How does a binder grip a surface where hydrophobic side chains lie among charges of both signs and exposed backbone? That was the problem posed by a patch of helices and loops on 4-carboxymuconolactone decarboxylase from a Rhodospirillaceae bacterium.

The target sequence was: MSDDESRKRGEAITTDMWGQTPQGNEVSQEMIDITVEHLFGDIWSRPGLNLRDRSMITVATLVVTSKETQLKVHLKGALANGLSRDEIKEMMIHLAHYGGWPCAMTGLTVAKAVFDEIDGEA

The starting binder, a nanobody, was: EVQLQESGGGLVQAGGSLRLSCAASGSLVSHNTVGWYRQAPGKQREVVAVIAIAGKTKYVDSVKGRFTISRDNAKNTVYLQMNSLKPEDTAVYYCNVKGVFGFFGDEWGKGTLVTVSS

Predicted structure:
């Protein structure tokens, strides 16, 4: 499955989202390679959902599972993929009712930190 | 692999001007907070100027009004225009791209030497 084309697609998608492709270390490199080549190169590239919708689903999942480090990463990616700040705030309101109030409140805290970094207020 | 490359340093007389450039790989400049730091002999590296993703700039007090940070996203390049240079501006200047939330580390250039003679 993974080949030069899958890697190139994954690198293009991650560069559009974050300005660079994730790099691993001696512990994580194999997982990072799978992430770039397969997750982004084979799955995120599929035409059945566009990148914006994929970001929305990913953010929602990370909010309700309380994965704050990855939530920060994917909120930045979601903005790059076309979600607005207002849409992100609306998502948190929505998710409070399905995923729980505390995770949604944490999601707003994480979103503020991301917005502050973008704005130069961090 | 080198992802940031500074250029434009050199020797200049006090009162003169220099423009530093930092070319980046990928689209690092458009997606991240970028900045210039400097390290003078015997001193700690200090921030000179940063430009946030949305465009807000910040400067250390000692360079306000004399230095201007800017960027060109199409060229993936950040600049530092340095006017009215003083001998105390002598340092190695580094460009920096701030890492993103533990997923990406900070990226640093190799540095370019600026020497301001009196």

Nobody measured binding here; every structure and outcome came from computational prediction. Residues are numbered sequentially along each chain, without an antibody scheme. Each variant was built on the best design so far, which I'll call the parent sequence.

The L28T/F103P/F104L variant was predicted to engage the target about as strongly as the starting design. In CDR3, both phenylalanines had rested against the target's Trp18 and Pro22, and their replacements lost that packing. The pose shifted, however, bringing binder Val100 onto Trp18, which may have compensated. The parent sequence stayed.

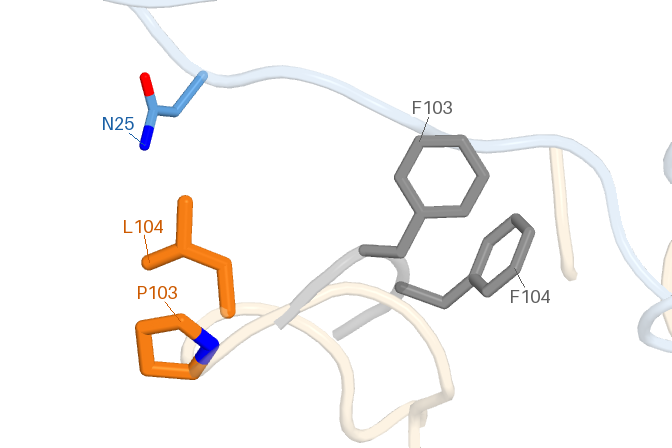
F103P/F104L near target Asn25, with the old binder laid onto the new pose, old side chains gray, new ones orange and target residues blue. Each close-up shows one of several predicted models, with close polar atoms joined by dashes; the description keeps to bonds found in a majority of the models.

The computed outcome of H31R/G102E/G105K was a more stable complex. In CDR1, Arg31 kept histidine's hydrogen bonds and reached the target's Ala80. In CDR3, where neither glycine had held a contact, Glu102 met target Thr69 and the Lys105 backbone bonded to target Gln20. Any of these could have helped, and all three swaps were carried forward.

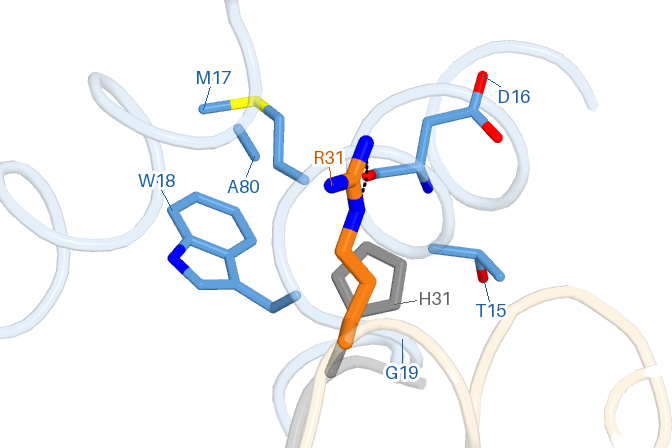
H31R among the target's Asp16, Trp18, Gly19 and Ala80.

From what the model said, A54L/F104L/E107S likely had little effect on binding. In CDR2, Leu54 held target Ile118 as alanine had, while Leu104 preserved the packing on target Trp18 and the Gln20 to Pro22 loop, suggesting that an aromatic ring was dispensable there. Binder position 107 remained peripheral. None of these swaps was kept.

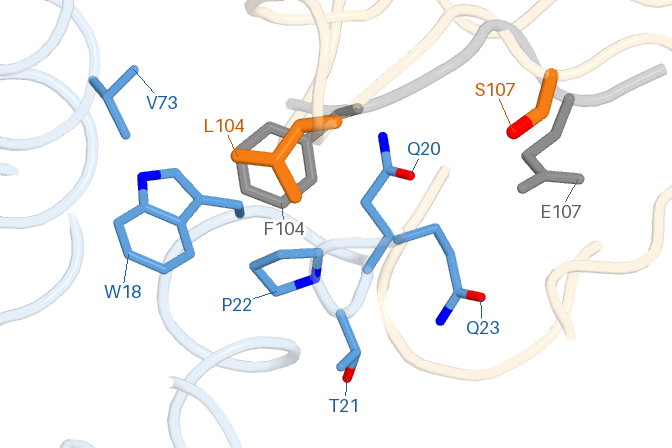
F104L/E107S beside the target's Trp18 and Gln20 through Gln23.

For the binder carrying I53Y/F103Y, predicted association was favored over the parent sequence. Tyr103, with its added hydroxyl, hydrogen-bonded to target Gln70 and lay against Pro22, Ile32 and Val73. Tyr53 traded a backbone bond with target Ile118 for contact with Lys76, and binder Lys98 gained a salt bridge to target Glu117. Both swaps were adopted.

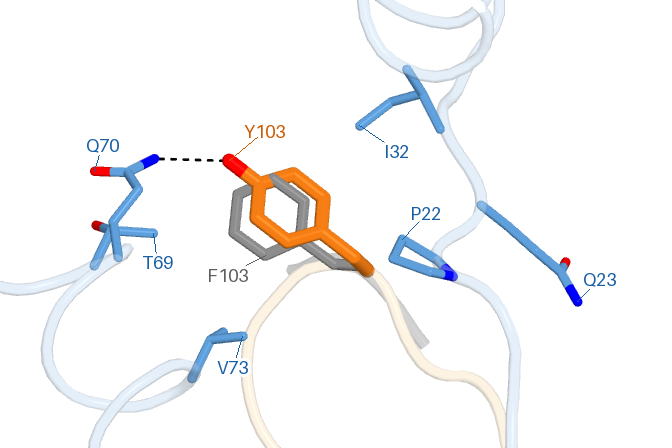
F103Y with the target's Pro22, Gln23, Ile32, Gln70 and Val73.

One would expect the S27H/Y53I/V100T variant to bind more tightly than that parent sequence. Restoring Ile53 recovered the backbone bond to target Ile118, hinting that Tyr53 had not driven the previous gain. His27 leaned on target Asp16, where serine had bonded to Thr15, and Thr100 kept valine's contact with target Glu117 but left Lys76. This became the parent sequence.

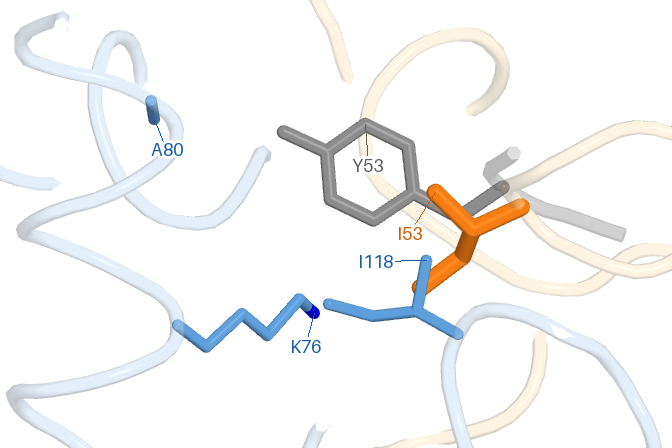
Y53I near the target's Lys76, Ala80 and Ile118.

The L28F/I53L/T100Y variant, as modelled, engaged the target far less strongly. Leu53 preserved isoleucine's contacts, and Phe28 moved from target Gln20 to Thr15 and Asp16. Tyr100 spread onto target Lys72 and Lys76, while binder Phe101 lost Lys76 and Val114, so the new ring may have displaced its neighbor.

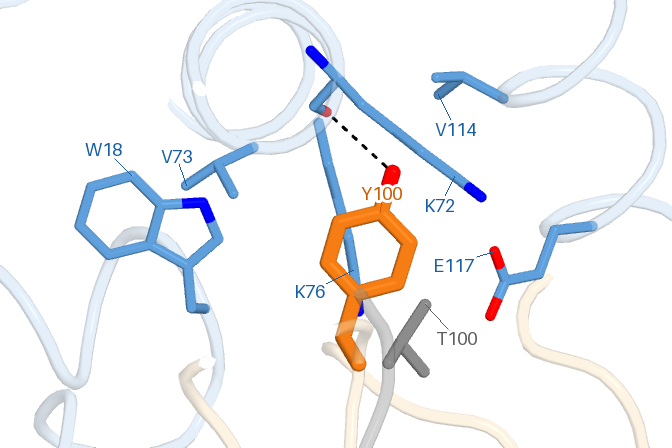
T100Y amid the target's Lys72, Lys76 and Glu117.

L28F/K98I was predicted to destabilize the complex. This time Phe28 stayed on target Gln20, like leucine, but uncharged Ile98 could not keep the salt bridge to target Glu117. That loss seemed the likelier cause, though neither swap was tested alone.

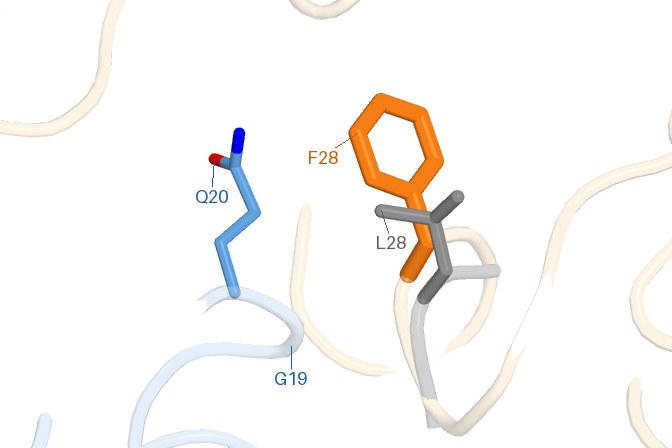
L28F beside the target's Gly19 and Gln20.

According to the model, R31Y/N32W/K105Q likely diminished binding. Tyr31 lacked arginine's reach to target Ala80, Trp32 replaced asparagine's hydrogen bond to target Lys76 with packing, and Gln105 lost the backbone bond to target Gln20. Extra aromatic surface in CDR1 apparently did not repay those losses.

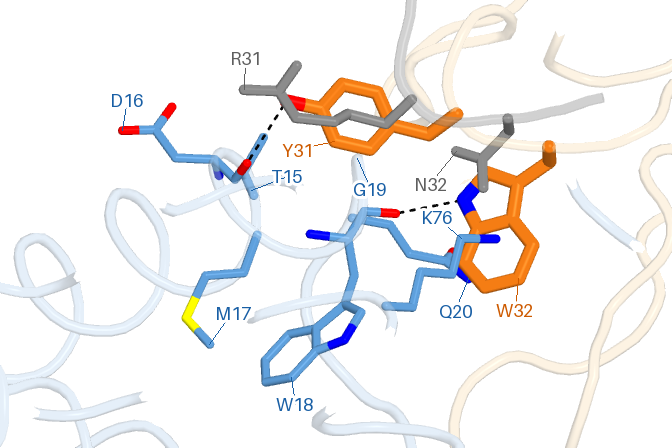
R31Y/N32W with the target's Asp16, Met17, Trp18 and Lys76.

With H27F/A54D/K105L, computed association was strongly disfavored relative to the parent sequence. Asp54 gave up alanine's hold on target Ile118 and set a carboxylate beside target Asp119, a plausible repulsion. Meanwhile Phe27 moved from target Asp16 to Gln20, and Leu105 made no lasting contact.

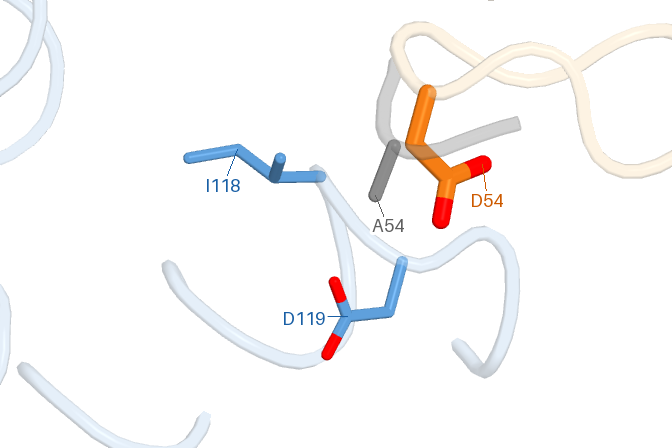
A54D next to the target's Ile118 and Asp119.

One would expect the R31K/F101N variant to bind more weakly. Lys31 kept the positive charge yet lost target Ala80 and Lys76. Small, polar Asn101 abandoned the patch that phenylalanine had covered, the target's Lys72, Lys76, Val114 and Glu117. Even charged side chains have hydrocarbon stems that can support a ring.

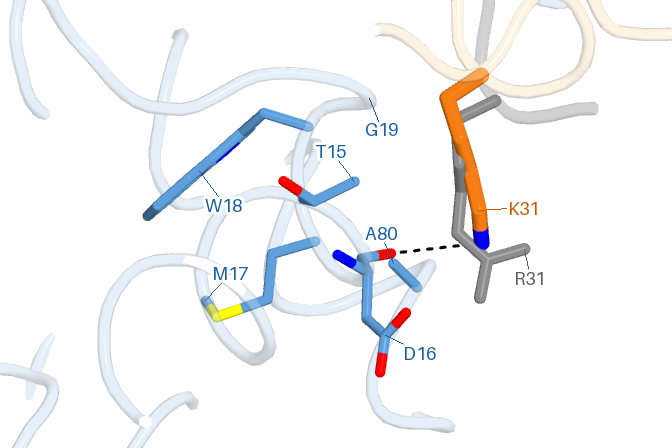
R31K among the target's Asp16, Trp18, Gly19 and Ala80.

The R31Y/I53L/T100D variant was predicted to engage the target far less strongly. Asp100 formed a salt bridge with target Lys76, but also sat near Glu117, threonine's former partner, so repulsion may have offset the attraction. Tyr31 again missed target Ala80, while Leu53 still held Ile118.

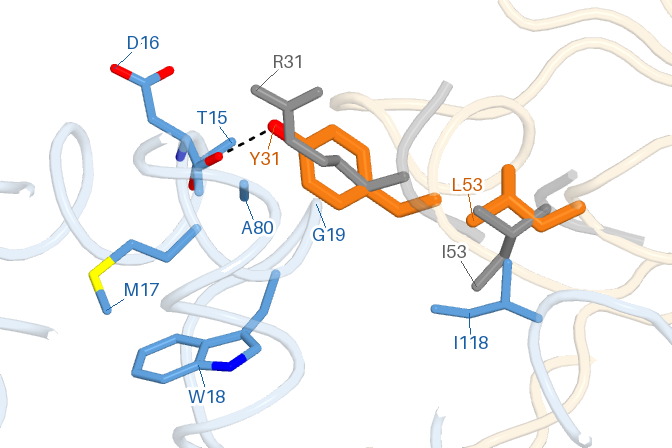
R31Y/I53L with the target's Asp16, Trp18, Ala80 and Ile118.

The modelled outcome of K56G/E102P was a less stable complex. Local contacts explained little: Lys56 had only grazed the target, and Pro102 touched target Thr69 as glutamate had. Elsewhere, binder Arg31 and Asn32 lost their bonds to target Lys76, and binder Lys98 its salt bridge, perhaps through altered loop geometry.

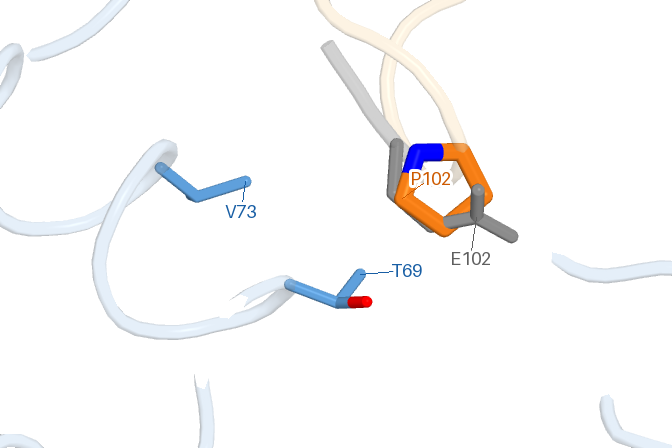
E102P near the target's Thr69 and Val73.

From what the model said, R31I/K105T likely weakened binding. Thr105 retained the backbone bond to target Gln20 and added a bond to Gln23. Ile31, having no side-chain donor, lost the hydrogen bond to the target's Asp16 backbone, along with Ala80, making it the more probable culprit.

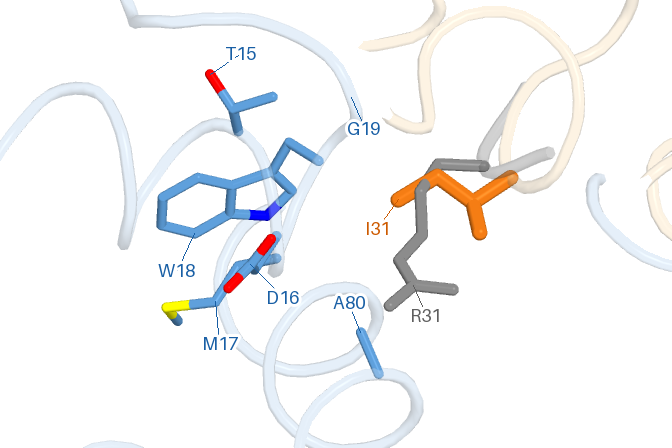
R31I beside the target's Asp16, Trp18, Gly19 and Ala80.

For the binder carrying E102N/Y103Q/F104E, predicted association was heavily disfavored. The old residues had covered target Trp18, Pro22, Ile32 and Thr69, and replacing two rings with polar side chains plausibly undid that packing. No reliable pose emerged, so the new contacts could not be read.

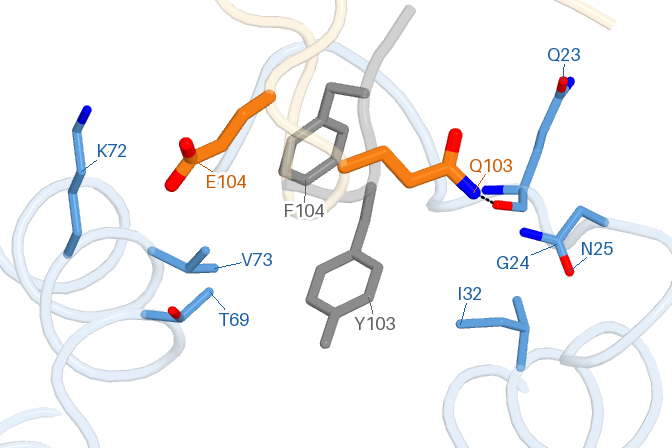
Y103Q/F104E with the target's Gln23, Ile32, Thr69 and Val73.

The G99T/F101M/F104Y variant would be expected to bind more weakly than the parent sequence. Thr99 only brushed target Gln20, like glycine, and Tyr104 kept phenylalanine's partners. Met101, however, slid from target Val114 and Glu117 toward Trp18 and Val73, and the binder's Lys98 salt bridge disappeared. Hydrophobicity alone seemed insufficient at position 101.

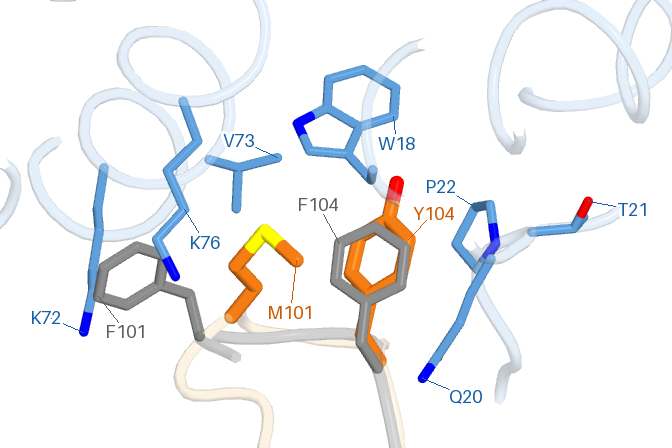
F101M/F104Y amid the target's Trp18, Pro22, Val73 and Lys76.

In the prediction, the R31K/G99P/E102D variant engaged the target much less strongly. Lys31 again missed target Ala80, and the shorter Asp102 lost target Thr69. Pro99 made scarcely any contact, but may have restricted a backbone that glycine had left free.

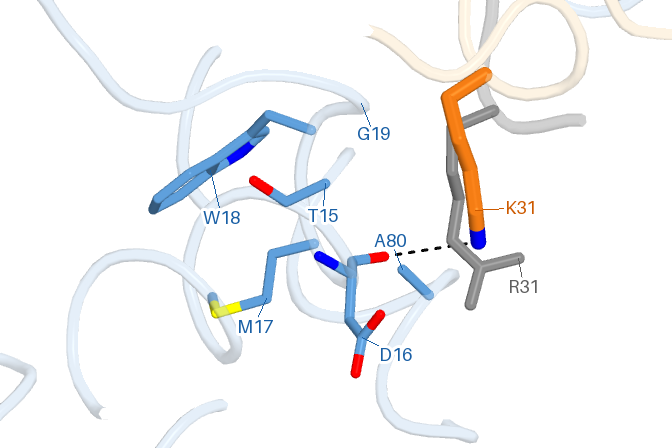
R31K near the target's Thr15 through Gly19 and Ala80.

G99Y/F101Y/F104A was computed to destabilize the complex severely. Tyr99 gained a hydrogen bond to target Gln20, but Tyr101 left phenylalanine's patch for target Trp18 and Val73. Ala104 shed the packing on target Trp18 and the adjoining loop, presumably being too small to span them.

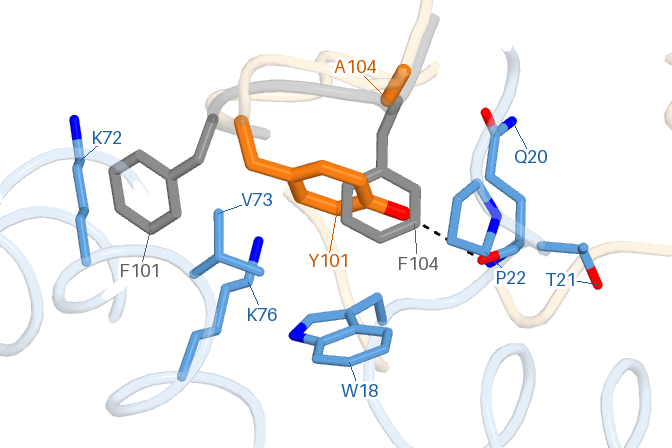
F101Y/F104A with the target's Trp18, Pro22, Val73 and Lys76.

By the model's account, N32R/G99Y/Y103Q likely diminished binding greatly. Arg32 lost asparagine's hydrogen bonds to target Trp18 and Lys76. Gln103 kept the backbone bond to target Gln23, but neither tyrosine's packing nor its bond to Gln70. Tyr99 again bonded to target Gln20, evidently without making up the difference.

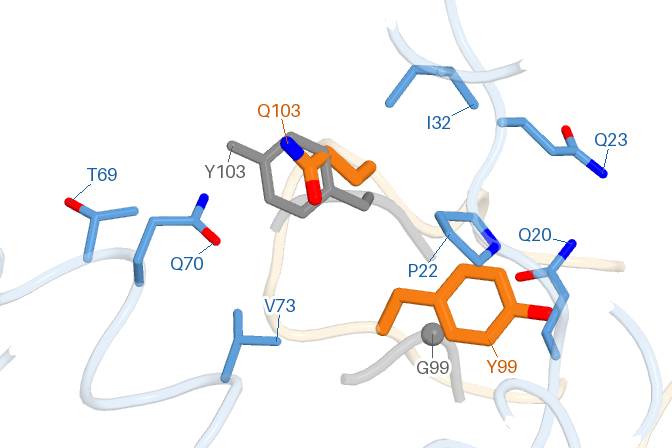
G99Y/Y103Q among the target's Gln20, Gln23, Ile32 and Gln70.

For the binder carrying L28Y/K98Q/Y103T, modelled association was strongly disfavored. Tyr28 let go of target Gln20, Gln98 lost the salt bridge to target Glu117, and Thr103 merely skimmed target Gln23. With three anchors gone together, the blame could not be divided.

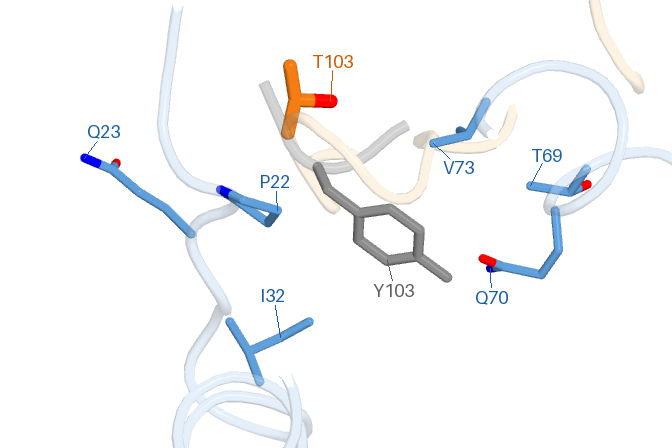
Y103T beside the target's Pro22, Gln23, Ile32 and Gln70.

The best design was therefore the parent sequence established by S27H/Y53I/V100T. It differed from the start by S27H/H31R/V100T/G102E/F103Y/G105K and was predicted to bind far better, with a confidently modelled interface.

Its sequence was: EVQLQESGGGLVQAGGSLRLSCAASGHLVSRNTVGWYRQAPGKQREVVAVIAIAGKTKYVDSVKGRFTISRDNAKNTVYLQMNSLKPEDTAVYYCNVKGTFEYFKDEWGKGTLVTVSS

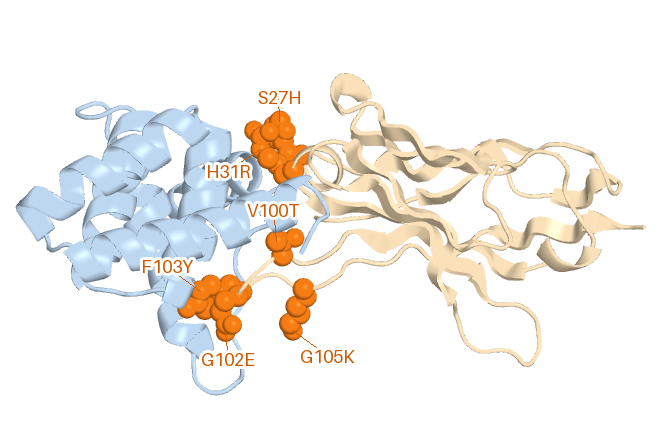
The whole final complex, target pale blue and binder pale orange, with side chains that differ from the start as orange spheres.

So what did this target want? With the caution that swaps always came in groups, the predictions favored a CDR3 presenting broad hydrophobic side chains: Phe101 across the target's Lys72, Lys76, Val114 and Glu117, Tyr103 combining packing with a hydrogen bond to target Gln70, and phenylalanine, or perhaps leucine, at 104 against target Trp18. Around these they favored Lys98 paired with target Glu117, glycine at 99, a small neutral residue at 100, Glu102 reaching target Thr69, and a backbone bond from 105 to target Gln20.

In CDR1, the predictions favored a long hydrogen-bond donor, Arg31, beside a compact amide, Asn32, with His27 and Leu28 adding packing. In CDR2, they favored aliphatic residues at 53 and 54 that kept their backbone bonds to target Ile118. They argued against acids at binder positions 54 and 100, next to the target's own carboxylates, against extra bulk at 28, 32, 99 and 100, and, in the refined interface, against small or polar non-aromatic replacements for the CDR3 rings.